The target is the protein with UniProt accession P40896.

Target sequence: MLMPKSVALLRIRYTLEAALARGFTTVRDCGGAEGFLKAEIRQGSLNGPRLITCGHAISQTGGHGDLRSGALPASAFDSCSCHFGQVGVVADGVPECYKAAREEFRRGADFIKIMGGGGVASPTDKISNKQFCDDEIKALVDVANSYHTYVTAHAYTAEAIQNCIKLGVKGIEHGNLLDERTAELMAELGCYLTPTLVTYKVMGSDQFSAFLGPENSRKNTEVLYKGIDAMKIAQKKKVKICFGSDLLGPLYGYQTQEFRIRGKVQTTQEILLSATVTPAEMNGLGDKLGQIKPGFIADLLMMKSNPLDDITILDEPESNILFVMKEGRIY

Starting minibinder sequence: GDEVRIERMMFPILSPEYAELLKEALKLLKKEFGAELEVEIRVENGIIRLEVRIDSPEAERLREAILMLLFELLYALMEGDPEAIERALRELKELLDEL

All structures and binding outcomes described here are computed predictions, not experimental measurements.

## Round 1: position 10

I need a binder at least as good as the starting design. Does changing its methionine 10 to leucine clear that bar?

Result: Probably not, according to the prediction. Position 10 lies in the binder's first strand. Neither version can be placed on the target with confidence, so there are no contacts to explain the difference. The starting design is kept.

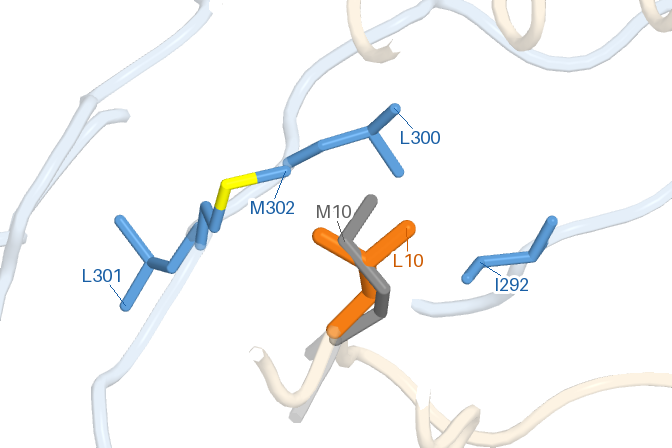
Methionine 10 to leucine, with the old side chain in gray, the new one in orange, and target Ile292, Leu300, Leu301 and Met302 in blue. These views use one predicted model apiece and draw its polar contacts as dashes; only those that persist from model to model count as bonds in the text.

## Round 2: positions 10 and 71

If methionine 10 to tyrosine and phenylalanine 71 to methionine both go into the binder, is the complex more or less stable?

Result: Less stable, as modelled. The pair adds an aromatic ring to the first strand and removes one from the second helix. There is still no reliable bound structure, and the loss cannot be assigned to either substitution. Both are dropped.

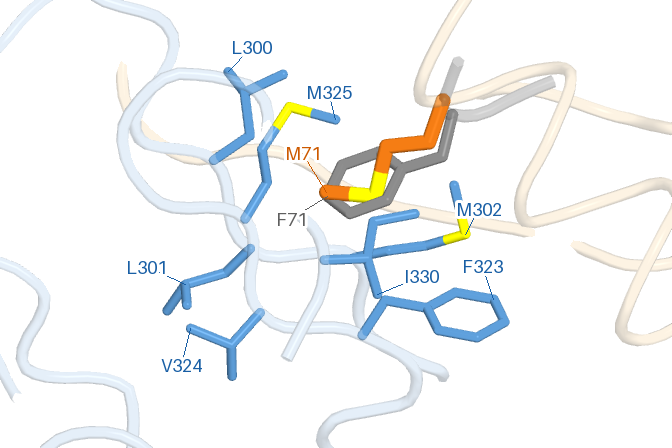
Phenylalanine 71 to methionine, with target residues including Leu300, Met302, Phe323 and Ile330.

## Round 3: positions 10 and 14

What is the expected outcome of changing methionine 10 to isoleucine and leucine 14 to valine?

Result: Improved binding is predicted. The binder now settles into a defined position, with its Ile10 against target Met302 and its Val14, in the following loop, against target Ile292. Both new side chains are hydrophobic and branch at the beta carbon. That shape favors an extended backbone and may help the segment lie along the target, although their separate contributions are unknown. Both are carried forward.

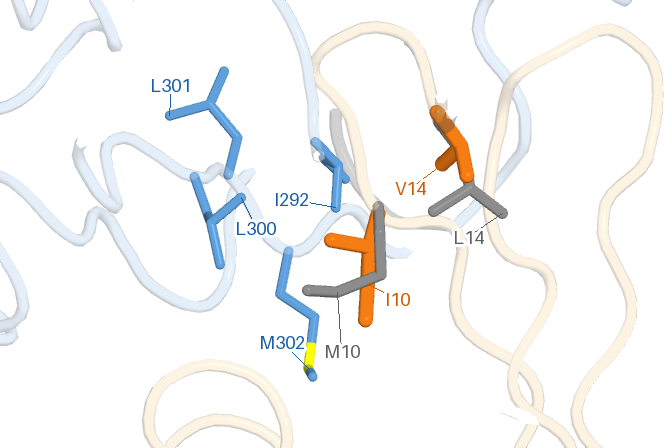
Methionine 10 to isoleucine and leucine 14 to valine, with target Ile292, Leu300, Leu301 and Met302.

## Round 4: position 47

How would you describe the impact of isoleucine 47 to valine on the best design so far?

Result: Strongly negative for predicted binding. Ile47, in the binder's third strand, rests against Pro307 and Leu308 in a target loop. With valine, the complex is no longer well defined. Valine is one carbon smaller and may not reach this hydrophobic patch. Ile47 stays.

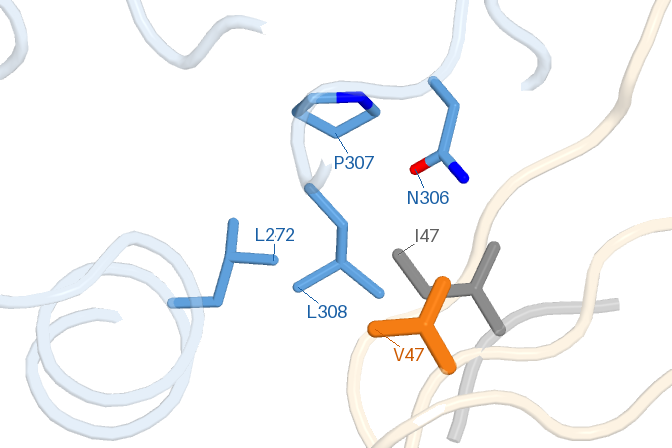
Isoleucine 47 to valine, with target Leu272, Asn306, Pro307 and Leu308.

## Round 5: position 68

Does methionine 68 to phenylalanine give a binder at least as good as the best design so far?

Result: No, it is predicted to fall far short. Met68, in the binder's second helix, lies against target Phe323 and Ile330, whereas the variant has no dependable placement. A flexible methionine can plausibly bend around these side chains where a rigid ring cannot. Met68 is retained.

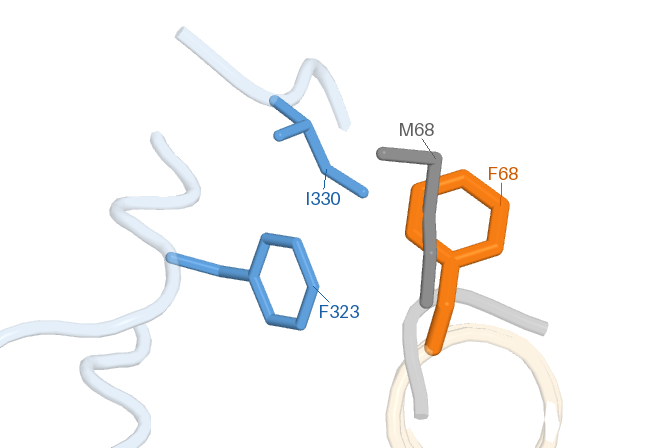
Methionine 68 to phenylalanine, with target Phe323 and Ile330.

## Round 6: position 11

Does changing the binder's phenylalanine 11 to tryptophan make the complex more or less stable?

Result: Far less stable in the prediction. Phe11, in the first strand, nestles among target Leu272, Thr276 and Leu301, and its backbone hydrogen bonds to that of Leu301. With tryptophan, the binder's position becomes uncertain. The larger ring may overfill the site and disturb the strand pairing. Phe11 stays.

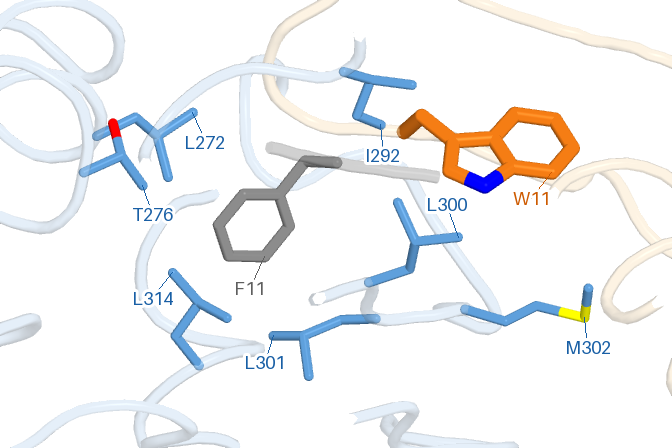
Phenylalanine 11 to tryptophan, with target residues including Leu272, Thr276 and Leu301.

## Round 7: position 47

What binding outcome should we expect from isoleucine 47 to leucine?

Result: Diminished binding is predicted. The contacts of binder Ile47 with target Pro307 and Leu308 again give way to a poorly defined complex. Leucine is the same size as isoleucine but branches differently, so together with the valine result this suggests that both reach and shape matter. Isoleucine is kept.

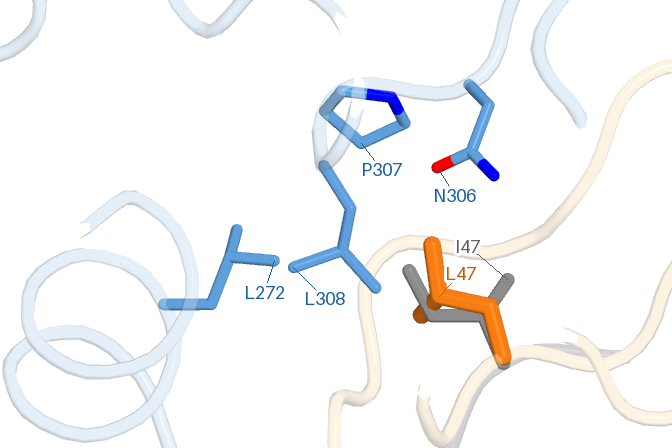
Isoleucine 47 to leucine, with target Leu272, Asn306, Pro307 and Leu308.

## Round 8: position 75

How does tyrosine 75 to proline affect binding?

Result: Negatively, by prediction. Tyr75, in the binder's second helix, covers target Ala298, Met325 and Gly328, and the proline variant cannot be positioned reliably. Proline removes the broad ring and lacks the backbone amide hydrogen that helices use for hydrogen bonding. Either effect could account for the loss. Tyr75 remains.

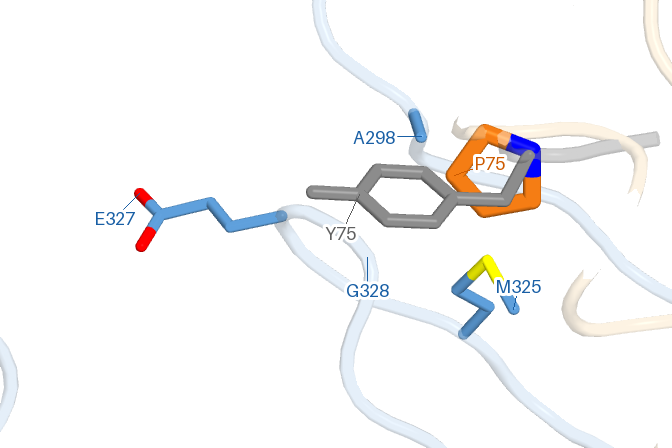
Tyrosine 75 to proline, with target Ala298, Met325, Glu327 and Gly328.

## Round 9: position 8

I want to at least match the best design so far. Does arginine 8 to valine manage that?

Result: Yes, and it surpasses it by a wide predicted margin. Arg8, in the binder's first strand, touches target Met302, Lys304 and Leu322, while Val8 contacts only Met302 in this model. The gain therefore seems to come from something other than added contact. Valine suits a strand, and it removes a positive charge next to target Lys304, which may relieve repulsion. Val8 is carried forward.

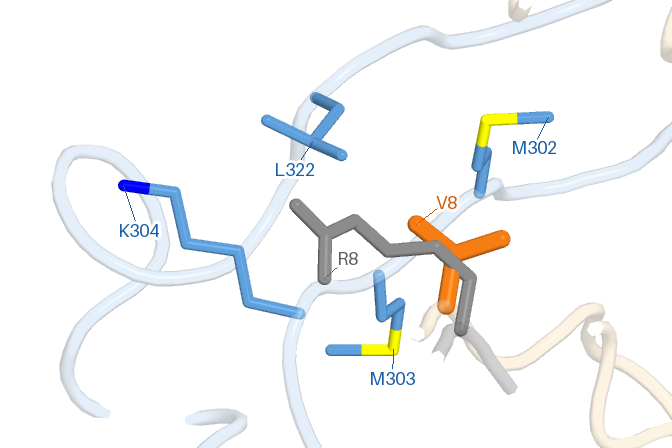
Arginine 8 to valine, with target Met302, Met303, Lys304 and Leu322.

## Round 10: position 72

If glutamate 72 to tyrosine goes into the binder, does the complex gain or lose stability?

Result: It is computed to be about equally stable. Glu72, in the second helix, leans on target Ile330, which the tyrosine only grazes. Elsewhere, binder Phe11 gains contact with target Pro307, and target Asn306 gains contact with binder Ile47 and a backbone hydrogen bond from binder Glu44. These shifts bring no clear net benefit, so Glu72 stays.

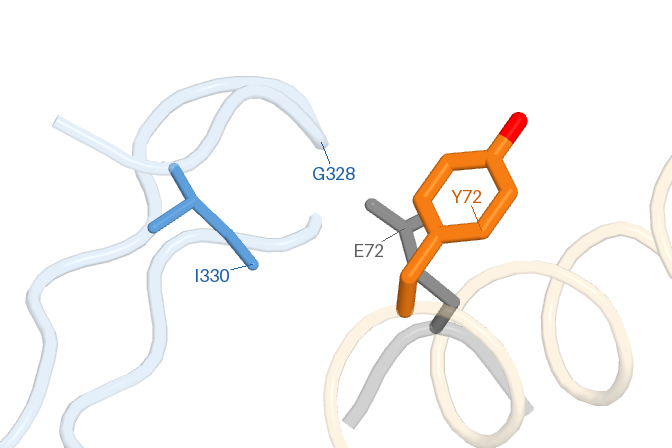
Glutamate 72 to tyrosine, with target Gly328 and Ile330.

## Round 11: position 9

What is the expected binding outcome of methionine 9 to tryptophan?

Result: Binding is predicted to improve. Met9, in the binder's first strand, forms a backbone-to-backbone hydrogen bond with target Met303 and touches Ser305 and Asn306. Tryptophan preserves all of this and also reaches target Lys304. Its broad ring may cover more of this loop, including the lysine's hydrocarbon stem. Trp9 joins the best design so far.

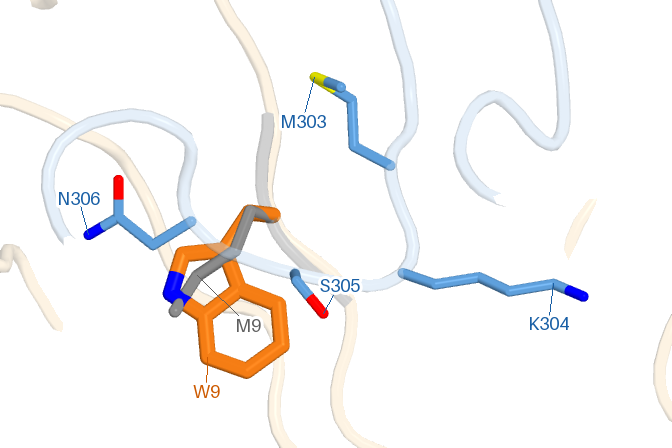
Methionine 9 to tryptophan, with target Met303, Lys304, Ser305 and Asn306.

## Round 12: position 45

How would you describe the impact of asparagine 45 to tyrosine on binding?

Result: Negligible, as modelled. Asn45 sits in a binder loop and only brushes target Gln269 and Leu308. Tyrosine makes similarly light contact with Leu308, while binder Phe11 loses touch with target Leu272. The position appears too peripheral for a ring to add much. Asn45 is kept.

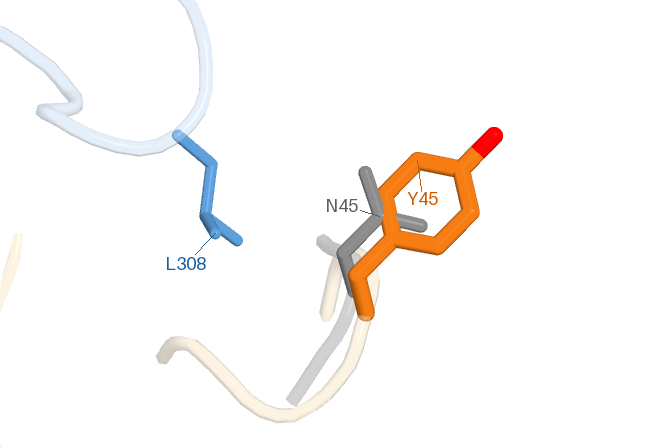
Asparagine 45 to tyrosine, with target Leu308.

## Round 13: position 78

Does methionine 78 to tyrosine clear the bar set by the best design so far?

Result: No, its predicted binding falls short. Met78, in the binder's second helix, sits against target Leu300, whereas tyrosine meets Ile292 instead. Binder Ser15 gains a hydrogen bond to the backbone of target Ile292, and binder Glu17 reaches target Pro294. However, binder Phe11 and Phe71 lose contact with target Leu272 and Leu301, respectively. The ring may shift the binder, trading central hydrophobic packing for contacts at the edge. Met78 stays.

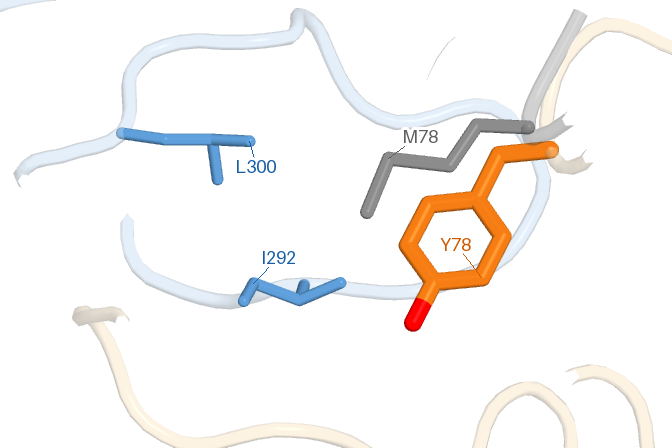
Methionine 78 to tyrosine, with target Ile292 and Leu300.

## Round 14: positions 9 and 10

With tryptophan 9 to glutamate and isoleucine 10 to leucine together, is the complex more or less stable?

Result: Far less stable, by prediction. Binder Glu9 keeps the backbone hydrogen bond to target Met303 and the contacts with Ser305 and Asn306, but loses Lys304 despite their opposite charges. Binder Leu10 keeps target Met302 but loses Leu300, which Ile10 touches in the best design so far.

Elsewhere, binder Tyr18 and Glu72 lose target Lys293 and Ile330, respectively. Binder Ser15 gains a hydrogen bond to the backbone of target Ile292, and binder Leu21 and Ile48 reach target Pro294 and Ile292. Poorer packing along the first strand plausibly outweighs these gains, though neither substitution can be blamed alone. Both are dropped.

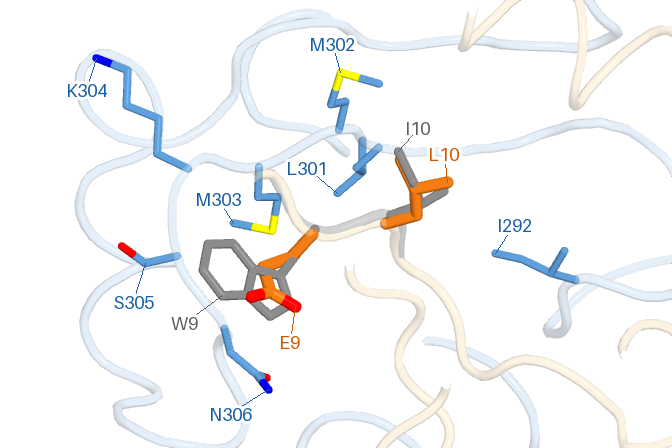
Tryptophan 9 to glutamate and isoleucine 10 to leucine, with target Ile292 and Leu301 through Asn306.

## What the predictions favor

The best design overall combines arginine 8 to valine, methionine 9 to tryptophan, methionine 10 to isoleucine and leucine 14 to valine. It is predicted to bind far better than the starting design, with a confidently modelled interface.

Final sequence: GDEVRIEVWIFPIVSPEYAELLKEALKLLKKEFGAELEVEIRVENGIIRLEVRIDSPEAERLREAILMLLFELLYALMEGDPEAIERALRELKELLDEL

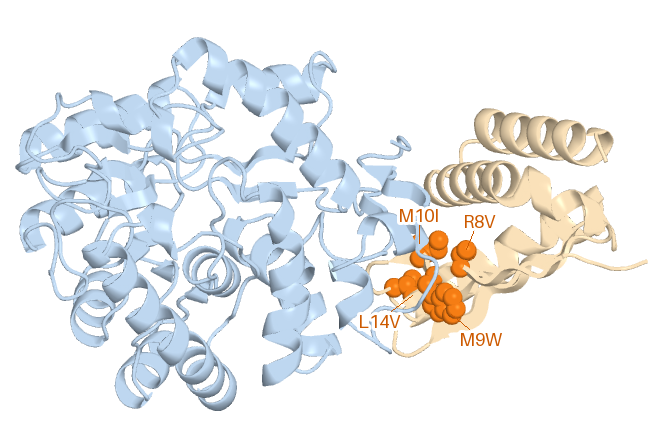
The whole final complex, with the target in pale blue, the binder in pale orange and the side chains that differ from the start as orange spheres.

The predictions favor a binder whose first strand pairs with target Leu301 and Met303, followed by a loop that hydrogen bonds to the backbone of target Ile292. Along that strand, they prefer compact, uncharged Val8 over arginine, a broad Trp9 against the target loop at Lys304, and Phe11 rather than tryptophan beside target Leu272 and Thr276. The binder's beta-branched Ile10 and Val14 are supported as a pair, while variants with leucine or tyrosine at position 10 tend to fare worse.

Around the strand, the predictions favor closely fitted hydrophobic contacts: binder Ile47 at target Leu308, flexible Met68 at target Phe323 and Ile330, aromatic Tyr75 at target Met325, and Met78 at target Leu300. Binder Phe71 spans the target's hydrophobic strands, though it is never varied alone. The predictions argue against valine or leucine at binder position 47, the tested aromatic rings at 68 and 78, and proline at 75. Tyrosine at 45 or 72 offers no expected gain.